Side-chain choices for a minibinder against a Flavobacteriaceae intradiol ring-cleavage dioxygenase

The chemical problem at this site was that aromatic rings, backbone polar groups and charges of both signs lay close together, many of them on loops. A binder had to cover the greasy parts without leaving the polar groups short of partners. The target was an intradiol ring-cleavage dioxygenase from Flavobacteriaceae, possibly a single domain of it, and the binder was a helical protein of 73 residues. All structures and binding outcomes here were computed, not measured.

Target sequence: MSFDQITFYSKKFLILSCVISLSCQSQIRDNDLRNVGGKCEGCEALYEYGDKFLNETDTIPGFKEYSPKIKIHGTIYKNDGVSPAEDIILYFYHTNQEGIYDNKGKTKNWIARHGIHRGWIKTDKSGHFEIYTFRPASYPNSIAPQHIHMTIKEPNTIPYYIDDIFFRDDPNFNSEFDKGNEARAGSGVITLKKNKGIWEARRDIYLGQNIPDY

Starting binder: PTIAEVERLLREARARYGRLYAEFKRLERVLARLPKGSPDDPRTMEEYMRVFFATERAKERVNRLERQLEERQ

Here is the predicted structure of the unmutated complex.
């Protein structure tokens, strides 16, 4: 009886030490968010969703007012290229019908620079997402192609850029531009097809593909 | 960083953005002179794409530094 009681207390001390050690490891992991994708000026705009409840579908300001209306959808895949990725935040923004980041006179936060035509999705277990917006114009007095900027946040990373959306039928888009894309998380080049008054395209996202330091 | 450090970095970022933007516009003029349907100059197009993306990144750095000044007053 005395021997068994001594062994029992010794096991309790070991359990307590493990709990203290686990607490320290948890703090270390919280500080170990991966910095991937290189420098990303403006990626912090992704955090500006505030109290908005994010889900896998977002309709951006301007969708009802402007044309051509577009739907961009896809699946976000883990680095294995096949498994759906959950809890991924995708931030996107683009110009208006005049090729301007229209902020409607708002001067605070990233809306002042990125404009009102921006949105967020967050994936569930399916990894699916849908974006309802309108086709942005190119910059005024420029041959730069039409584009939609895209930023990703994984639970364990800081935000990083992926390939912009580009439109294959854009007069300013050509085969040399296509060849020069980095294909960050896959190519962002889409082909729109009209379906019941809306132009639709697929853009699958492959986490880690062509992302520096992933 | 201090306000003075952010102001210095912002001046540098604006200067870099200005140089990239000027080169971006120069390359656009070169490409815009090509007749419709002509083959692009592959080297000029490659340089244009590189400068386009660099200009976009430089603009975002200016935007970030401007926000940092706004937050600091």
């Amino acid at each position: 009886m005395s021997f068994d009681q001594i062994t029992f207390y010794s096991k309790k001390f070991l359990i307590l030490s493990c709990v203290i050690s686990l607490s320290c490891q948890s703090q270390i992991r919280d500080n170990d968010l991966r910095n991937v994708g290189g420098k990303c000026e403006g990626c912090e705009a992704l955090y500006e969703y505030g109290d908005k409840f994010l889900n896998e579908t977002d309709t951006i300001p301007g969708f009802k007012e402007y044309s051509p209306k577009i739907k961009i959808h896809g699946t976000i895949y883990k680095n294995d290229g096949v498994s759906p990725a959950e809890d991924i935040i995708l931030y996107f923004y683009h110009t208006n019908q005049e090729g301007i980041y229209d902020n409607k006179g708002k001067t605070k936060n990233w809306i002042a620079r990125h404009g009102i035509h921006r949105g967020w999705i967050k994936t569930d277990k399916s990894g699916h997402f849908e974006i309802y917006t309108f086709r942005p114009a190119s910059y005024p007095n420029s041959i730069a192609p039409q584009h939609i900027h895209m930023t990703i946040k994984e639970p364990n990373t800081i935000p990083y850029y992926i390939d912009d959306i580009f439109f294959r039928d854009d007069p300013n888009f050509n085969s040399e531009f296509d060849k020069g894309n980095e294909a960050r998380a896959g190519s962002g080049v889409i082909t729109l097809k009209k379906n019941k008054g809306i132009w639709e395209a697929r853009r699958d996202i492959y986490l880690g593909q062509n992302i520096p330091d992933y | 960083p201090t306000i003075a450090e952010v102001e210095r970095l912002l001046r540098e970022a604006r200067a870099r953005y200005g140089r990239l933007y000027a080169e971006f516009k120069r390359l656009e003029r070169v490409l815009a002179r090509l007749p419709k349907g002509s083959p692009d100059d592959p080297r000029t197009m490659e340089e244009y794409m590189r400068v386009f993306f660099a200009t976009e990144r430089a603009k975002e750095r200016v935007n970030r530094l401007e926000r940092q000044l706004e937050e600091r007053q």

Every substitution was made in the binder, and each trial was compared with the baseline, meaning the best design up to that point.

Trial 1 was p.Glu60Ala, in the binder's second helix. Glu60 had rested against target Glu41 and hydrogen-bonded to target Tyr93 and His114. Predicted engagement of the target waned, and the starting design remained the baseline. The variant could not be placed reliably, so its contacts were unknown. Alanine has neither the reach nor the hydrogen-bonding side chain of glutamate, which probably left this polar patch unsatisfied.

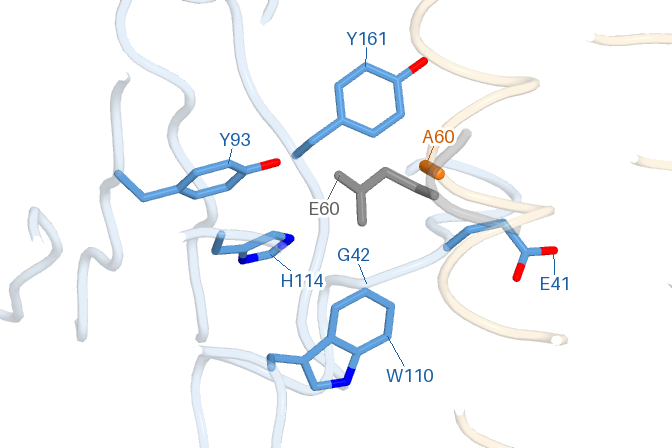
The p.Glu60Ala site with target Glu41, Tyr93 and His114, showing the old side chain in gray, the new one in orange and target residues in blue. Dashes in these pictures mark polar contacts in a single prediction; a bond that most other predictions lack is treated as absent in the text.

Trial 2 combined p.Arg61Met and p.Glu66Lys on the same helix. Arg61 had lain against target Glu41 in a salt bridge, while Glu66 had paired with target Arg113. With both made, modelled binding went down, and neither was kept. No dependable bound arrangement emerged. Methionine removed a complementary charge and lysine put a positive one near an arginine, so either could have been responsible.

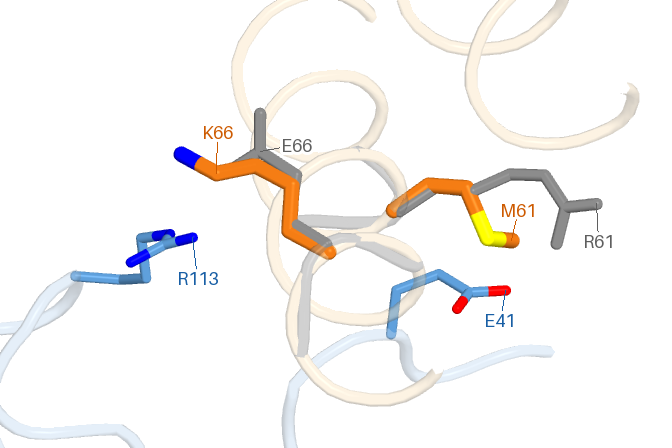
The p.Arg61Met and p.Glu66Lys variant laid onto the baseline pose, with target Glu41 and Arg113.

Trial 3 was p.Glu70Asp, near the end of the second helix, where Glu70 had formed a salt bridge with target Arg113. The change seemed to do next to nothing to predicted binding, so the baseline stood. The shorter Asp70 held no steady contact, and binder Glu56 lost its hydrogen bond to target His149. The bridge was perhaps dispensable because binder Glu66 also paired with that arginine.

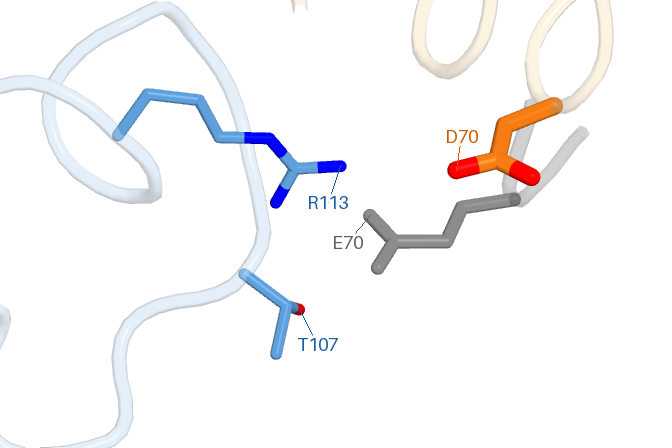
The p.Glu70Asp site with target Thr107 and Arg113.

Trial 4 combined p.Glu56Ile and p.Arg57Ile in the middle of the second helix. Glu56 had leaned on target Tyr139 and hydrogen-bonded to both it and target His149, and Arg57 had lain against target Tyr161. The pair made computed binding weaker and was dropped. The modelling gave no trustworthy placement. Two branched hydrocarbon side chains plausibly made poor partners for these polar rings, though the cost could not be assigned to either alone.

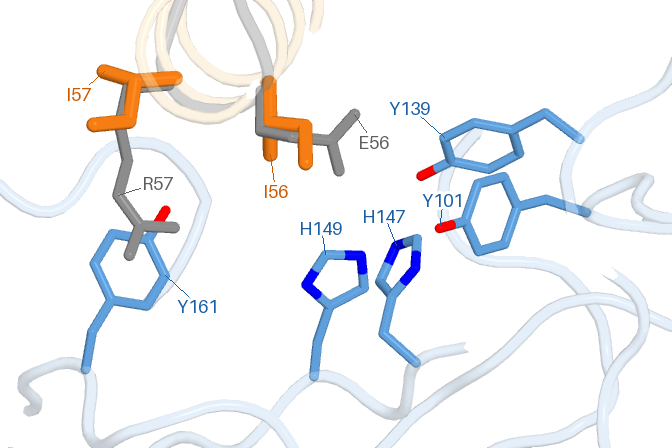
The p.Glu56Ile and p.Arg57Ile variant laid onto the baseline pose, with target Tyr139, His149 and Tyr161.

Trial 5 was p.Asn63Phe. Asn63, further along that helix, had nestled against target Trp110 and Arg113. Engagement by this variant was predicted to weaken, and asparagine stayed. Its position on the target was too uncertain for contacts to be read. Phenylalanine can pair well with both tryptophan and arginine, but the ring may have been too bulky for this spot.

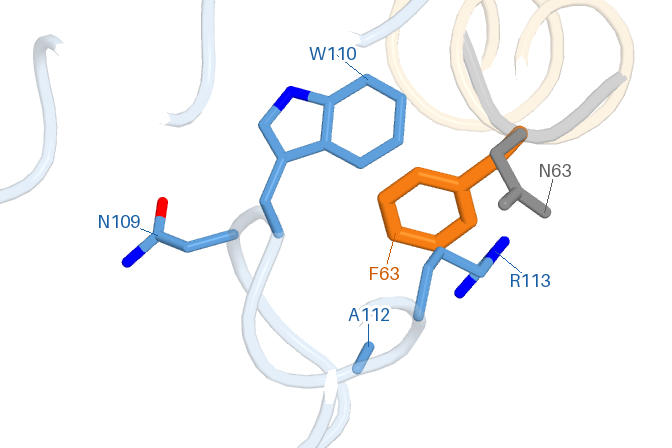
The p.Asn63Phe variant laid onto the baseline pose, with target Trp110 and Arg113.

Trial 6 was p.Phe53Leu, at a second-helix position that had packed against target Phe166 and Phe177. With leucine there, predicted binding went up sharply, and the variant became the baseline. Leu53 only grazed target Gly180 and Asn181, but contacts appeared elsewhere: binder Glu46 met target Lys179, binder Tyr48 met target Phe177, and binder Arg50 met target Gly180. The likely reading was that the large ring had propped the surfaces apart, and a smaller hydrophobic side chain let its neighbors settle. A residue can look well packed and still cost the interface as a whole.

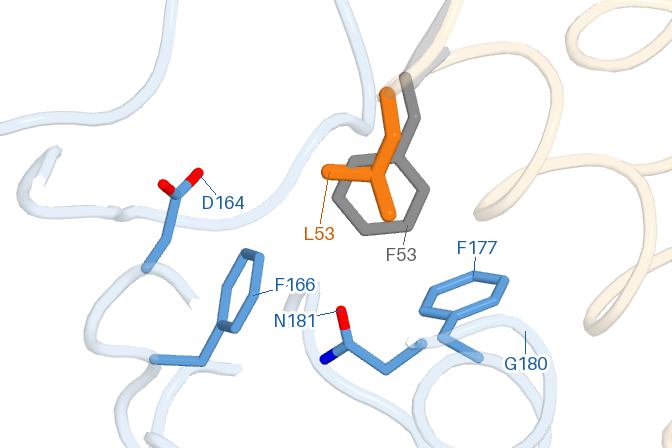
The p.Phe53Leu site with target Phe166, Phe177, Gly180 and Asn181.

Trial 7 was p.Arg50Thr, one helical turn from Leu53, where the arginine had lain across target Gly180. The change seemed to hurt badly in the prediction, and Arg50 was retained. No reliable complex was obtained. Glycine leaves its backbone exposed for a long side chain to cover, and threonine probably could not reach it. Threonine's lower preference for helices may have added to the loss.

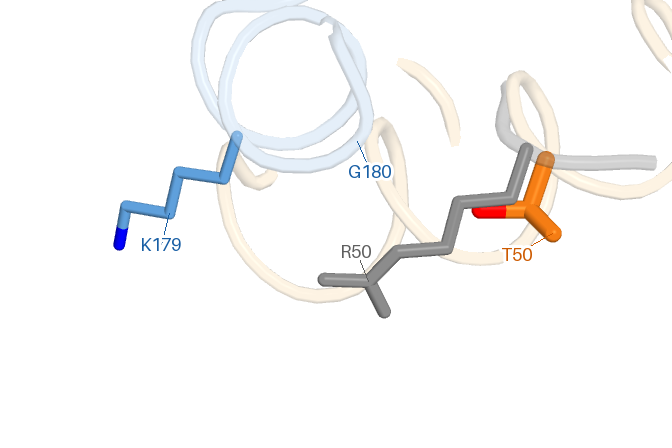
The p.Arg50Thr variant laid onto the baseline pose, with target Lys179 and Gly180.

Trial 8 was p.Glu46Arg, early in the second helix, where the glutamate had touched target Lys179. This substitution made modelled binding stronger and joined Leu53 in the baseline. Arg46 formed a salt bridge with target Glu176 while lying along target Lys179 and Gly180, and binder Leu31 picked up target Phe177. The charge reversal probably paid because arginine could pair with the nearby acid while its long aliphatic stem preserved the packing.

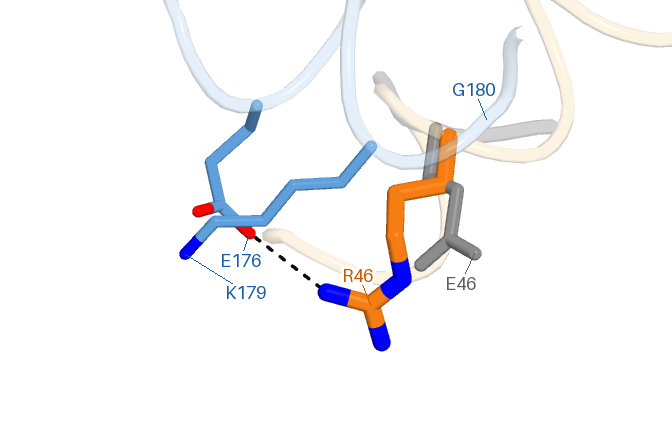
The p.Glu46Arg site with target Glu176, Lys179 and Gly180.

Trial 9 was p.Met49Val. From the second helix, Met49 had reached target Phe166, Phe177, Gly180 and Asn181. Computed engagement waned, so methionine stayed. Val49 kept only Phe177 and Gly180 of that set. Binder Leu31, Met45 and Arg46 lost their contacts with target Phe177, Asn174 and Lys179, respectively, although binder Asp40 gained a hydrogen bond to target Asn174 and binder Phe52 met target Phe177. Short, branched valine apparently could not fill the space that flexible methionine had occupied.

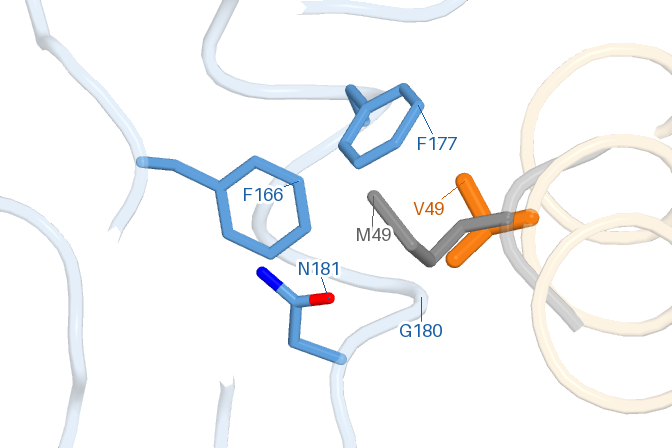
The p.Met49Val site with target Phe166, Phe177, Gly180 and Asn181.

Trial 10 was p.Arg61Lys. In this baseline, Arg61 had packed and paired with target Glu41 while sitting near the like charge of target Lys39. With lysine in its place, expected binding stayed about where it was, and the baseline did not change. Lys61 still touched Glu41, but both the salt bridge and the close approach to Lys39 were gone. Losing an attraction and a repulsion together may have roughly cancelled out.

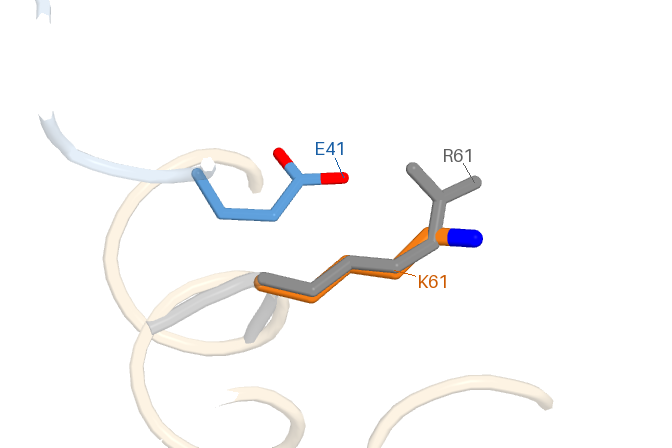
The p.Arg61Lys site with target Glu41.

Trial 11 was p.Arg67Tyr, late in the second helix. Arg67 had hydrogen-bonded to the backbone of target Asn109 and rested on that residue and target Trp110. The change seemed to make little difference to predicted binding and was not carried forward. Tyr67 touched and hydrogen-bonded to Asn109 but no longer met Trp110, which suggested that this position did not require a positive charge.

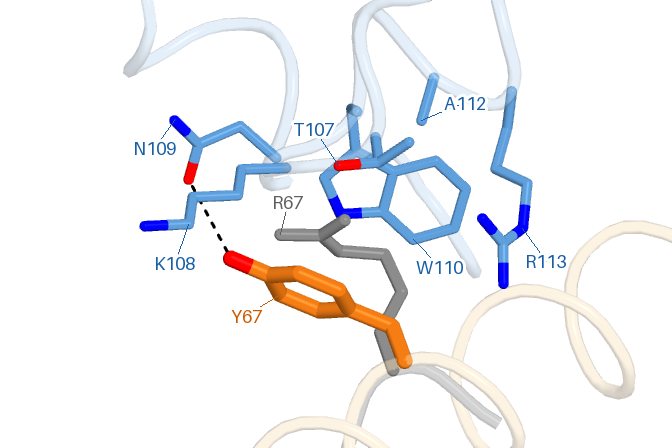
The p.Arg67Tyr site with target Asn109, Trp110 and Arg113.

Trial 12 was p.Arg64Glu, a turn earlier, where the arginine had formed a salt bridge with target Glu41 and leaned on target Trp110. The substitution made computed binding weaker, and Arg64 was kept. Glu64 still touched the tryptophan, but it lost the bridge and sat close to target Glu44. Binder Glu60 also lost its hydrogen bond to target Tyr93 and binder Arg67 its packing against target Asn109, while binder Met49 gained target Pro145. An acid facing an acidic patch was the likeliest cause.

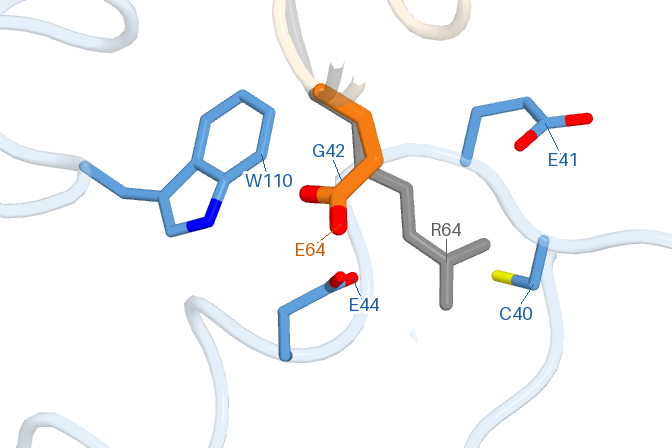
The p.Arg64Glu site with target Glu41, Glu44 and Trp110.

Trial 13 was p.Arg67Thr, again replacing the arginine that contacted target Asn109 and Trp110. Predicted engagement persisted essentially unchanged, as did the baseline. Thr67 merely brushed target Arg113, and the hydrogen bond from binder Glu60 to target Tyr93 disappeared. That so much could go without a clear penalty implied that these contacts added little on balance.

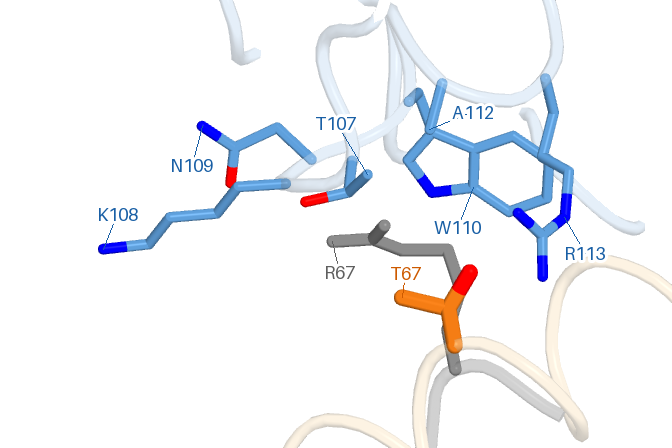
The p.Arg67Thr site with target Asn109, Trp110 and Arg113.

Trial 14 combined p.Pro42Lys and p.Arg67Val, at opposite ends of the second helix. Pro42 had touched target Glu176, and Arg67 had contacted target Asn109 and Trp110. With both made, modelled binding went up, and both entered the baseline. Lys42 lay against Glu176 without a salt bridge, while Val67 fitted against target Asn109, Trp110 and Arg113. Binder Leu53 reached target Glu182, and binder Glu56 and Glu70 gained hydrogen bonds to target His149 and the Asn109 backbone, respectively. Binder Leu31 let go of target Phe177, and binder Glu60 of target Tyr93. Compact packing by valine or a positive charge near Glu176 could have helped, but neither substitution was tested alone.

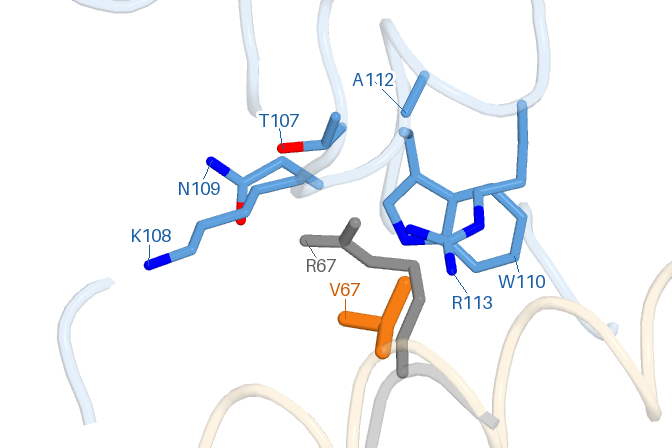
The p.Arg67Val site with target Asn109, Trp110 and Arg113.

Trial 15 was p.Lys25Gln, in the first helix, where the lysine had hydrogen-bonded to the backbone of target Asn141. It made predicted binding hardly any different and was not kept. Gln25 found no lasting partner, and binder Glu56 lost its hydrogen bond to target His149. The lysine's bond was probably worth little, as is common where water competes for the same groups.

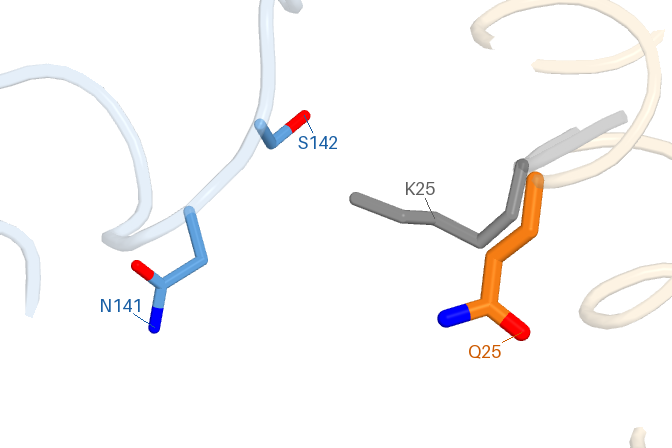
The p.Lys25Gln site with target Asn141 and Ser142.

The best design overall was that of trial 14, carrying p.Pro42Lys, p.Glu46Arg, p.Phe53Leu and p.Arg67Val. It ranked far above the start in predicted binding, and its interface was modelled with confidence.

Best binder: PTIAEVERLLREARARYGRLYAEFKRLERVLARLPKGSPDDKRTMREYMRVFLATERAKERVNRLEVQLEERQ

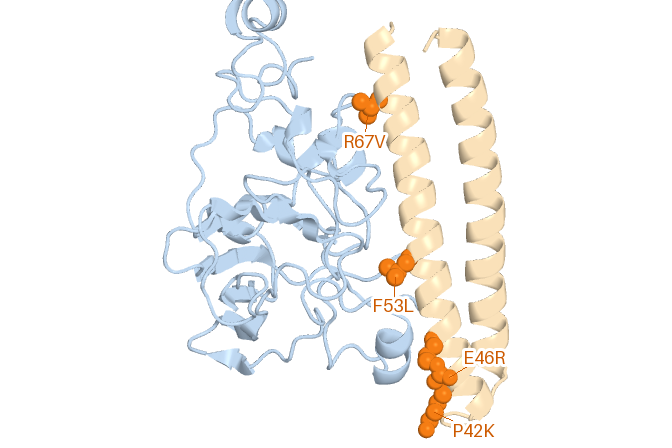
The whole final complex, with the target in pale blue, the binder in pale orange and the side chains that differ from the start as orange spheres.

Taken together, the predictions favored an interface carried mainly by the binder's second helix. Around target Phe166 and the stretch from Glu176 to Asn181, they preferred arginine at binder position 46, a long flexible hydrophobic residue at 49, arginine's reach at 50, and leucine over phenylalanine at 53. Binder Tyr48 and Phe52 packed alongside but were never varied. Further along, they favored glutamate at 60 facing target His114, a modest side chain at 63, and a positive charge at 64 facing target Glu41 and Glu44. Support for binder Glu56 with Arg57, Arg61 with Glu66, and Lys42 with Val67 came only from paired substitutions, while positions 25, 67 and 70 tolerated what was tried, as did 61 with lysine. The predictions argued against shortening binder residues 49, 50 or 60, placing phenylalanine at 53 or 63, making 56 and 57 both hydrophobic, or pointing an acid from 64 at the target's acidic patch.